What a nanobody needs to hold a STAS domain surface

The surface this binder covers is mostly helix. Nonpolar side chains make up much of it, with small and polar residues scattered between them, and neighbouring loops add more greasy residues and an acidic one. It belongs to a STAS domain-containing protein from a Solirubrobacterales bacterium, and the binder is a nanobody, a single antibody domain that reaches its target mainly through three loops, CDR1, CDR2 and CDR3.

Target sequence: MALLMIEKSEMTFDLVESDGHSVTVTIRGELDMTNVDELSAAVAPHLDREPARLIVDVHDLRFADSSAIALWVQWATRVPDIELRDVPALLRRVVESMGLADTLKVA
Starting nanobody: QVQLVESGGGLVQPRGSLRLSCAASGFTIGNSVISWYRQAPGKEREMVSTILLAIGLTNYSDSVKGRFTISRDNAKNTVYLHMNSLKPEDTAVYYCNAFLGMRSPWGQGTQVTVSS

Structure prediction before any mutation:
Amino acid sequence: MALLMIEKSEMTFDLVESDGHSVTVTIRGELDMTNVDELSAAVAPHLDREPARLIVDVHDLRFADSSAIALWVQWATRVPDIELRDVPALLRRVVESMGLADTLKVA
Amino acid sequence: QVQLVESGGGLVQPRGSLRLSCAASGFTIGNSVISWYRQAPGKEREMVSTILLAIGLTNYSDSVKGRFTISRDNAKNTVYLHMNSLKPEDTAVYYCNAFLGMRSPWGQGTQVTVSS
């Protein structure tokens, strides 16, 4: 496999379902175009269960590009209550400048 | 080195039009978020328009909606702000900003002055 033609950034994540109605995704490292599809694929089955709430915890996220934000916007169309938790100041400013502060509740 | 260079500012009459350019070097804009901000003398910097380049999603402040349009030209690695129906309150230094994950570089700014 010629995987070495495109180097993937290091990213890890955890998924936790709580009370049958909430999903928490904790994302660590660098989330970008090289790995965003992997995260999307892992989370999709949990969204198919139509949870009432999705919490995206980014306290250990060191890097995100526009593909990461685009993914979170897509998740917001699937779940009535989404929240980004522990958002760094730079990322918070971007979310606000996109007019997404209400859509992606930034805490 | 990563840089943003704004250009296209100038003196324009009310109800006139102007196009600002934000040319990027040292990175490719396709993975970034590009914003236009402006700052009038004695006022805080305020967001004007933002584009999420991965999917082309745009946003505008209420004060410029319907009058300003943000766009891109990937071949020139440049984002534009097309300003129509200009008003004296649009007078400001206009800055572009890029979100690059851990960094958020600013350009030096370009002056727009709207007067009769």

Residues are numbered sequentially along each chain. Everything here, structures and outcomes alike, is a computed prediction from a structural model: likely, but not verified by experiment. Each candidate changes the parent sequence, meaning the best design so far.

Q: The first candidate carries Leu53Arg and Asn59Pro, both in CDR2. In the parent sequence, Leu53 only grazes the target's Ser66, while Asn59 hydrogen-bonds through its side chain to the backbone of Ser97 and rests against Met98. What happens?

A: It ranks far worse, and the parent sequence stays. The model finds no placement it trusts, so the new contacts cannot be read. Proline has no side chain that can hydrogen-bond, which may be part of the loss, though Arg53 came along too.

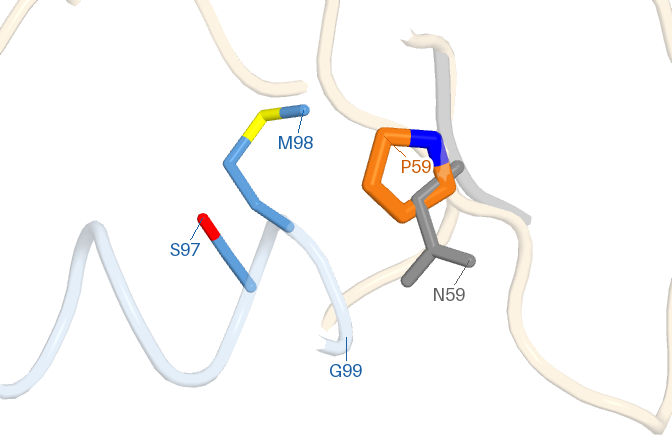
Asn59Pro laid onto the earlier design's pose, with the old side chain in gray, the new one in orange and the target's Ser97, Met98 and Gly99 in blue. Throughout, dashed lines are the polar contacts of just the one model drawn; the text follows the consensus of the predictions, so the two can differ.

Q: What do Thr50Ser and Leu52Ile do, two mild swaps in CDR2? Thr50 hydrogen-bonds to Ser97 of the target, and Leu52 lies against its Ser66, Ile69, Ala70 and Met98.

A: Computed binding goes down sharply, and neither change is kept. Again no reliable pose emerges. Both replacements resemble the originals, and the contacts do not explain so large a drop.

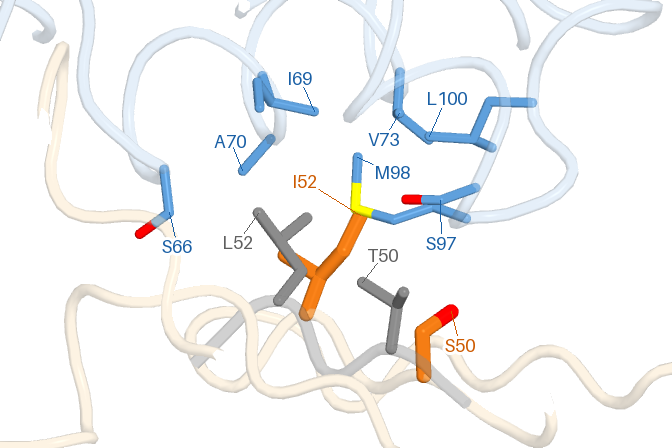
Thr50Ser and Leu52Ile beside the target's Ser66, Ile69, Ala70, Val73, Ser97, Met98 and Leu100.

Q: Can the binder take Ser35Asn in CDR1 with Leu100Gln in CDR3? Ser35 lightly touches the target's Ser97, and Leu100 its Phe63.

A: This pair is predicted to be strongly damaging, so the parent sequence is unchanged. The modelled complex is too uncertain to show new contacts. Asparagine is bulkier than serine, so crowding at position 35 is one possible reason, but the pair was not separated.

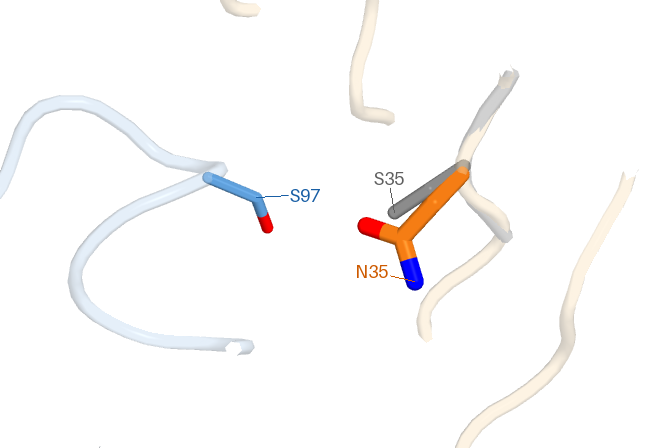
Ser35Asn laid onto the earlier design's pose, near the target's Ser97.

Q: How does the design respond to Ile55Met and Asn59Val, both in CDR2? Ile55 sits on the target's Ala70, and Asn59 holds the backbone of Ser97.

A: It is expected to be a much weaker binder, and the parent sequence stands. The binder shifts. Met55 now meets Val73 and Gln74, and Tyr37 of the binder gains hydrogen bonds to Ser97, but Asn31 loses its backbone bonds to Ser66. Val59 cannot replace asparagine's side-chain hydrogen bond, a likely contributor to the loss.

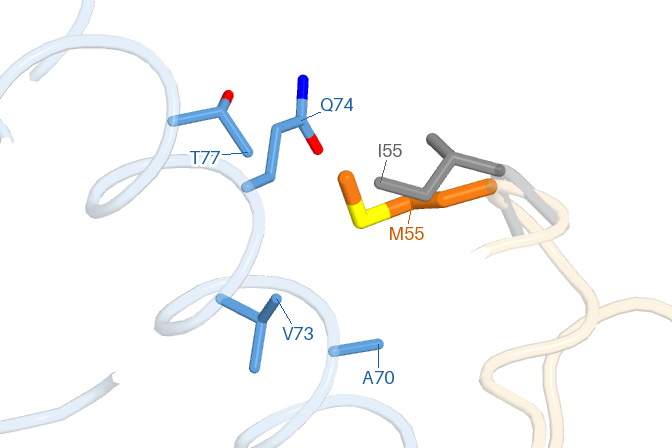
Ile55Met with the old binder laid onto the new pose, near the target's Ala70, Val73, Gln74 and Thr77.

Q: What follows from Asn31Arg in CDR1 and Arg103Glu in CDR3? Asn31 touches the target's Met33 and bonds to Ser66 through its backbone; Arg103 barely reaches Leu90.

A: Computed binding goes up, and both changes are carried forward. Arg31 keeps the old contacts and adds salt bridges to Asp32 and Asp65 of the target, while Glu103 touches Leu90 as lightly as before. Opposite charges attract, so Arg31 plausibly helps, but the two changes were never tested apart.

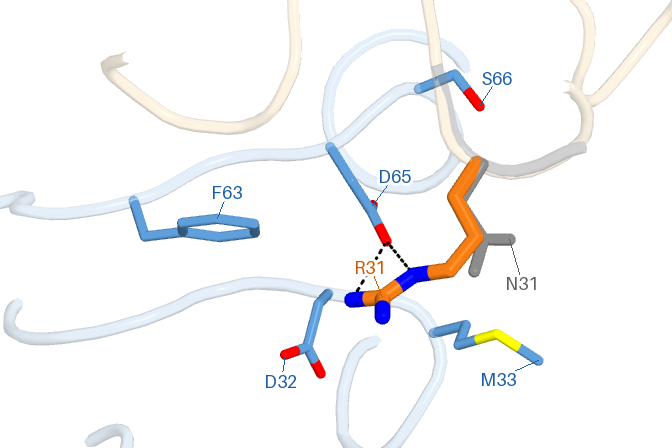
Asn31Arg near the target's Asp32, Met33, Phe63, Asp65 and Ser66.

Q: Does Val33Ile in CDR1 suit the surface when joined by Leu53Ser in CDR2? Val33 packs against the target's Ser66 and Val94.

A: The candidate ranks far worse and is dropped. Ile33 does gain Ile69, but Phe99 of the binder loses that same residue, and Gly30 and Arg31 each lose a backbone hydrogen bond to Ser66. The added bulk may cost more in neighbouring contacts than it earns; Ser53 touches Ser66 as faintly as Leu53 did.

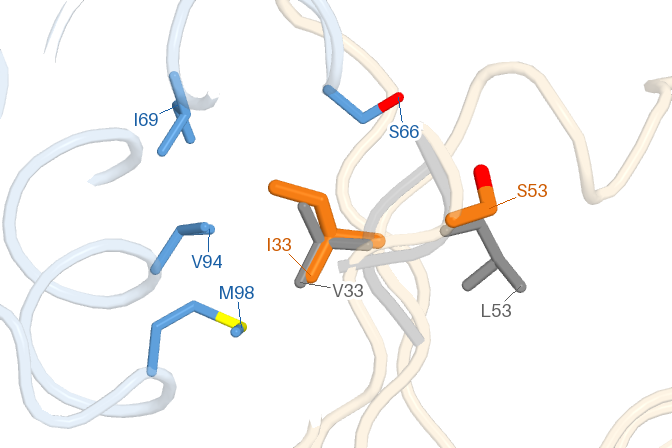
Val33Ile and Leu53Ser near the target's Ser66, Ile69, Val94 and Met98.

Q: What if Val33Ile is paired instead with Arg31Thr, also in CDR1?

A: This is predicted to weaken binding greatly, and the parent sequence remains. Thr31 keeps one backbone bond to the target's Ser66 but loses Met33 and both salt bridges. Ile33 again reaches Ile69 while Phe99 leaves it. Threonine carries no charge to pair with the acidic residues, a probable share of the loss.

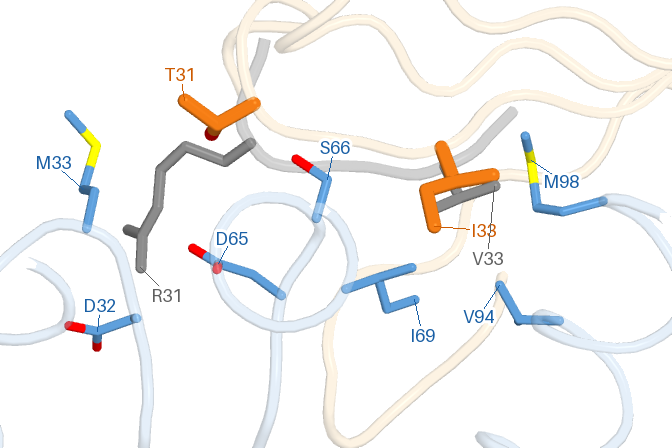
Arg31Thr and Val33Ile near the target's Asp32, Met33, Asp65, Ser66, Ile69, Val94 and Met98.

Q: Ser32Gly falls in CDR1 and Glu103Leu in CDR3. Both positions touch the target only lightly, at Ser66 and Leu90. Do they matter?

A: The pair ranks worse, and neither change is kept. Their own light contacts persist, yet Arg31 loses its salt bridge with the target's Asp32, and Gly30 and Ala54 lose backbone bonds to Ser66. Glycine is more flexible than serine, which might loosen this loop.

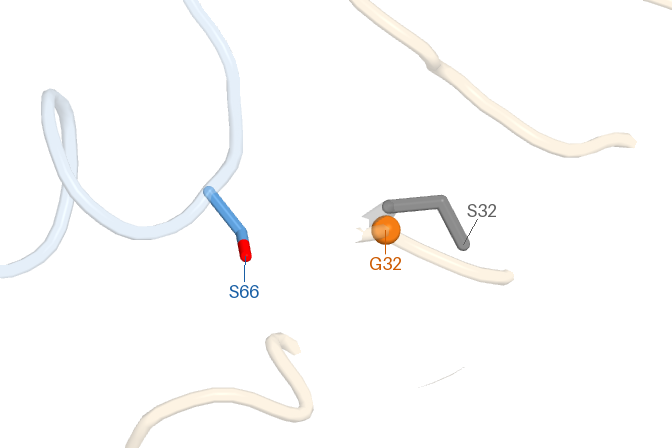
Ser32Gly near the target's Ser66.

Q: What do Val33Leu and Phe99Trp bring? Phe99, in CDR3, lies among the target's Ala64, Ile69, Leu90, Leu91 and Val94.

A: Computed binding goes down by a wide margin, and the parent sequence holds. The model cannot place the complex reliably. Both new side chains are larger or differently shaped, so a poor fit is a fair guess, with no contacts to confirm it.

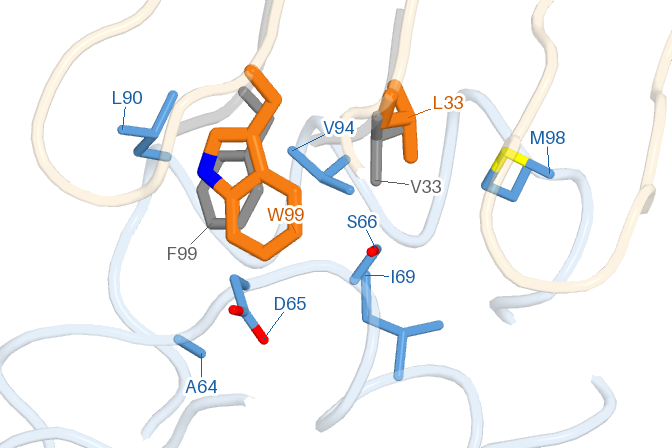
Val33Leu and Phe99Trp near the target's Ala64, Asp65, Ser66, Ile69, Leu90, Val94 and Met98.

Q: And with Phe99Trp kept in the pair, but Val33Tyr in place of the leucine?

A: This too is expected to be a far weaker binder, and it is set aside. No trustworthy pose appears. Tryptophan and tyrosine are both bulkier than what they replace, so crowding is again plausible, but neither change can be blamed alone.

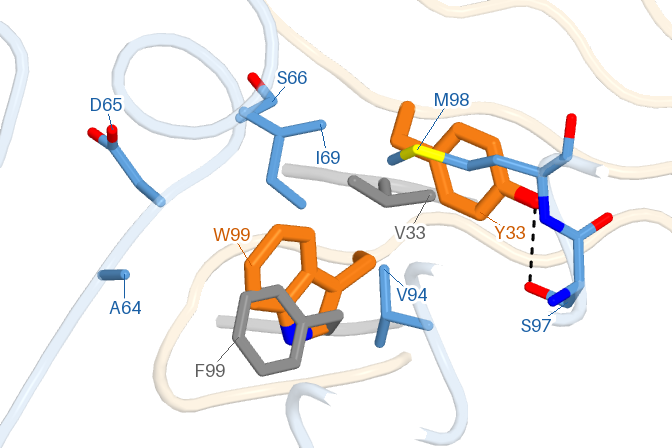
Val33Tyr and Phe99Trp near the target's Ala64, Asp65, Ser66, Ile69, Val94, Ser97 and Met98.

Q: Within CDR2, what do Ala54Leu and Leu57Trp do? Ala54 meets the target's Ser66, partly through a backbone hydrogen bond, and Leu57 meets Met98.

A: The pair is predicted to be advantageous, and both changes join the parent sequence. The binder settles into a shifted pose: Leu54 lies on Ser67 and Ala70, and Trp57 on Val73, Leu100 and Thr103. Arg31 loses both salt bridges, while Tyr37 gains a hydrogen bond to the backbone of Ser97. Larger nonpolar side chains probably cover more of this greasy surface.

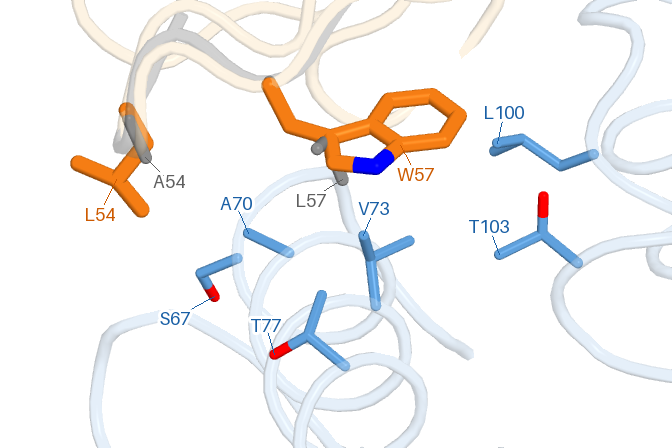
Ala54Leu and Leu57Trp with the old binder laid onto the new pose, near the target's Ser67, Ala70, Val73, Thr77, Leu100 and Thr103.

Q: In this shifted pose, how do Val33Ile and Phe99Met fare? Val33 now packs on the target's Met98, and Phe99 on Asp65, Ser66, Ile69, Val94 and Met98.

A: The candidate ranks far worse, and the parent sequence stays. Ile33 adds Ser66 and Ile69, but Met99 gives up Ser66 and Met98, and Leu100 of the binder loses its backbone bonds to Ser66. Methionine lacks phenylalanine's flat ring, which may matter here.

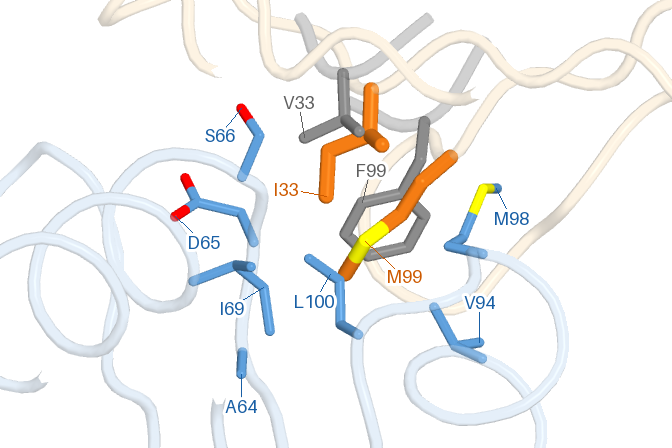
Val33Ile and Phe99Met near the target's Ala64, Asp65, Ser66, Ile69, Val94, Met98 and Leu100.

Q: What about Trp57Tyr in CDR2 with Gly101Tyr in CDR3? Gly101 only brushes the target's Phe63, Ala64 and Asp65.

A: It is predicted to weaken binding severely, so Trp57 and Gly101 remain. Tyr57 keeps Val73 and gains a hydrogen bond to Thr103 but loses Leu100, while Tyr101 packs on Phe63 and Asp65. Tyrosine's smaller ring probably covers less than tryptophan's, though Tyr101 may share the blame.

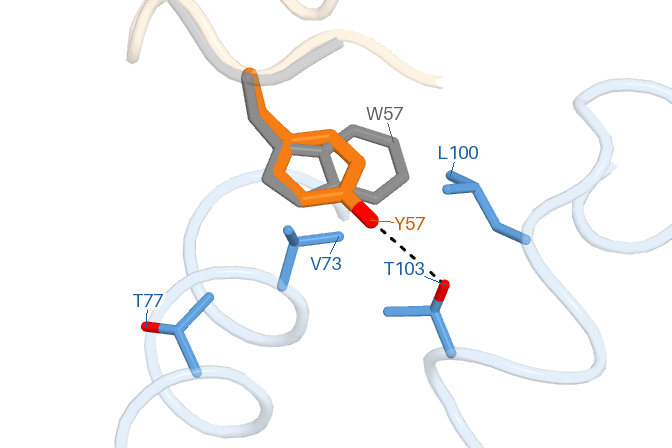
Trp57Tyr near the target's Val73, Thr77, Leu100 and Thr103.

Q: What comes of Val33Ile in CDR1 with Leu52Ile in CDR2? Leu52 now rests on the target's Val73.

A: Computed binding goes up, and both changes are carried forward. Ile33 adds Ser66 and Ile69 to Met98, and Ile52 adds Ala70 and Leu100 to Val73. The wider nonpolar contact likely helps, although the pair cannot be divided.

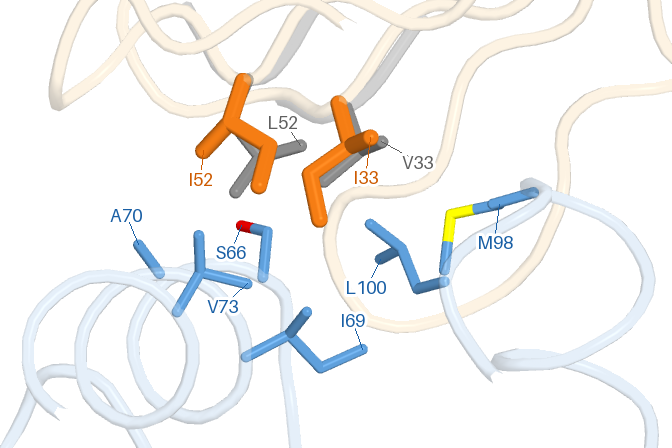
Val33Ile and Leu52Ile near the target's Ser66, Ile69, Ala70, Val73, Met98 and Leu100.

Q: Are Ser32Thr and Leu100Ser acceptable? Leu100 bonds to the target's Ser66 through its backbone, and Ser32 grazes the same residue.

A: They are predicted to be tolerated: the candidate ranks about level, and the parent sequence is kept. Every listed contact survives. The backbone does the bonding at position 100, which probably explains why losing leucine's side chain costs little.

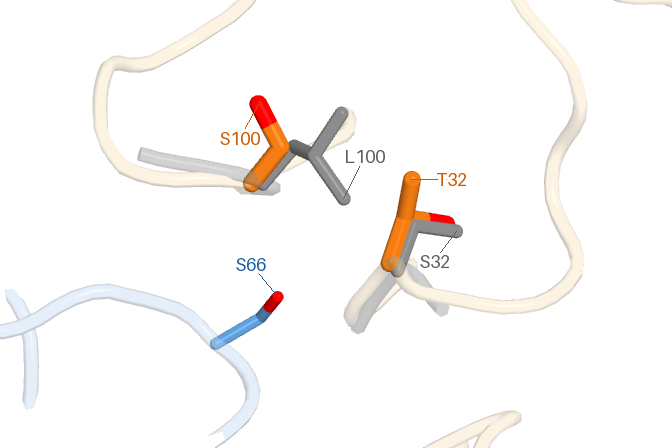
Ser32Thr and Leu100Ser near the target's Ser66.

Q: What if Arg31Glu reverses a charge while Ile33Val takes back some bulk, both in CDR1?

A: Computed binding is essentially unchanged, and neither change is adopted. Glu31 keeps its backbone bond to the target's Ser66 but loses Met33; Val33 keeps only Met98, and Phe99 loses Ile69. Glu103 of the binder gains a salt bridge with the target's Arg93, which may offset those losses.

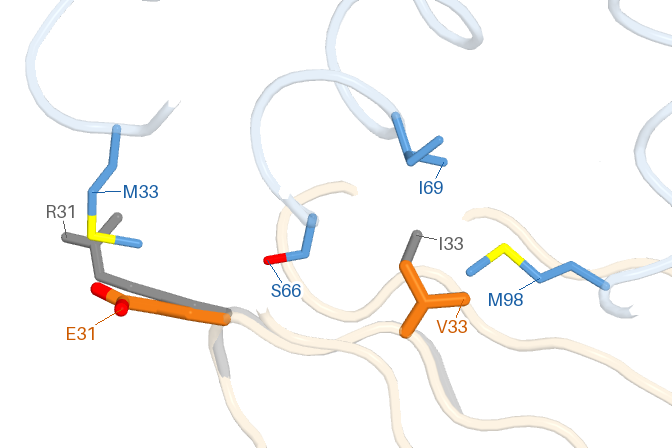
Arg31Glu and Ile33Val near the target's Met33, Ser66, Ile69 and Met98.

Q: How do Leu53Ser and Phe99Leu do together? Leu53 has no steady contact with the target in this pose.

A: The pair is expected to be a much weaker binder, and the parent sequence stands. Leu99 keeps Ile69, Val94 and Met98 but loses Asp65 and Ser66, and Ile55 no longer packs on Ala70. The missing aromatic ring is the likelier cause, since Ser53 also lacks steady contact.

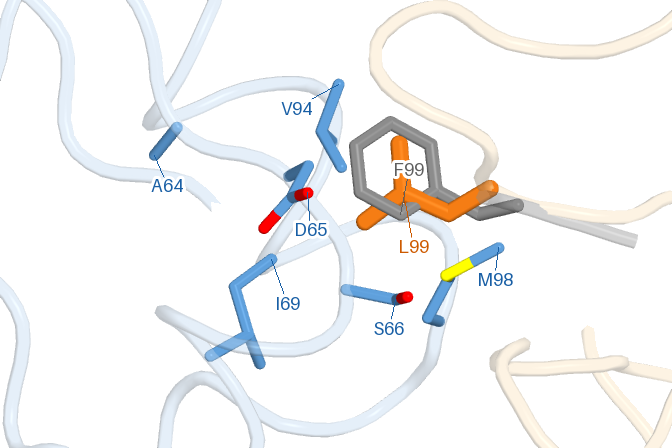
Phe99Leu near the target's Ala64, Asp65, Ser66, Ile69, Val94 and Met98.

Q: Finally, what do Leu54Asp and Ile55Ala do to CDR2? Leu54 covers the target's Ser67 and Ala70, and Ile55 covers Ala70, Val73 and Gln74.

A: The candidate ranks worse, and both original residues stay. Asp54 gains a backbone bond to Gln74 but loses its packing, and Ala55 barely touches its old partners. A charge and a smaller side chain both suit a nonpolar patch poorly, the probable reason.

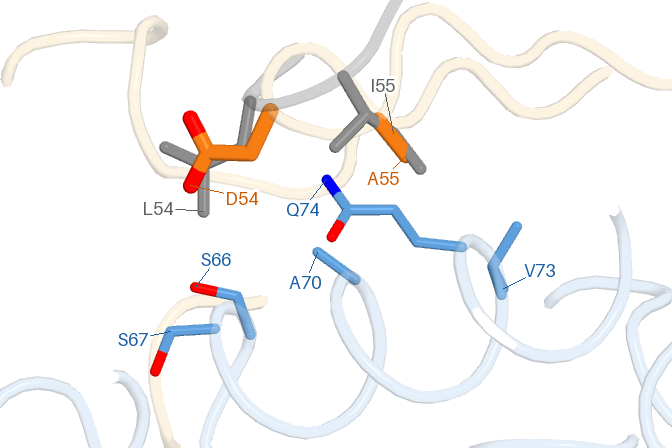
Leu54Asp and Ile55Ala near the target's Ser66, Ser67, Ala70, Val73 and Gln74.

The best design therefore carries Asn31Arg, Val33Ile, Leu52Ile, Ala54Leu, Leu57Trp and Arg103Glu, and it is predicted to bind far better than the start.

Final nanobody: QVQLVESGGGLVQPRGSLRLSCAASGFTIGRSIISWYRQAPGKEREMVSTIILLIGWTNYSDSVKGRFTISRDNAKNTVYLHMNSLKPEDTAVYYCNAFLGMESPWGQGTQVTVSS

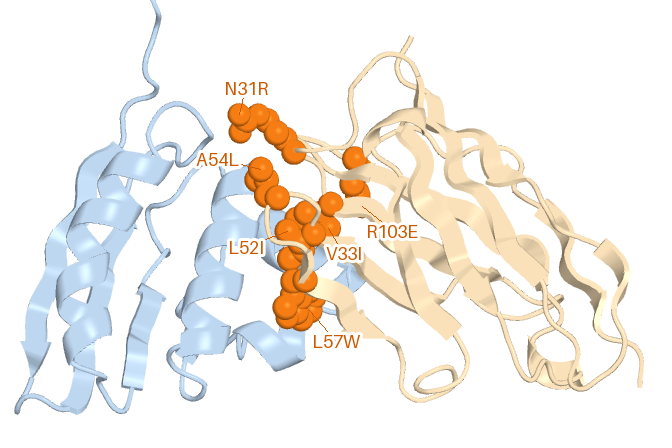
The whole final complex, with the target in pale blue, the binder in pale orange and the side chains that differ from the start as orange spheres.

What does this target want from a binder? The predictions favor a broad nonpolar cover from CDR2: isoleucine at 52, leucine at 54, isoleucine at 55 and tryptophan at 57, spread over the target's Ala70, Val73 and Leu100. They also favor phenylalanine at 99 in CDR3. Tryptophan, methionine and leucine there all come with large losses, though always beside a second change.

Polar residues have their place at the edge. Asn59 reaches the target's backbone, and both candidates that replace it, with proline or valine, fall far behind, again in company. Thr50 also bonds there and is best kept, since its one replacement, made with Leu52Ile, does badly. At position 100 the backbone seems to matter more than the side chain, as serine is tolerated.

Some positions depend on their setting. Isoleucine at 33 appears in losing pairs and in a winning one, and a return to valine, made with Arg31Glu, changes little. Arginine at 31 arrives with a gain, yet its salt bridges vanish in the later pose and glutamate then ranks level, so its charge is not clearly essential.

What the predictions advise against is a charge at 54, a shrunken side chain at 55, and bulk at 101, each with the caution that its partner change may share the blame.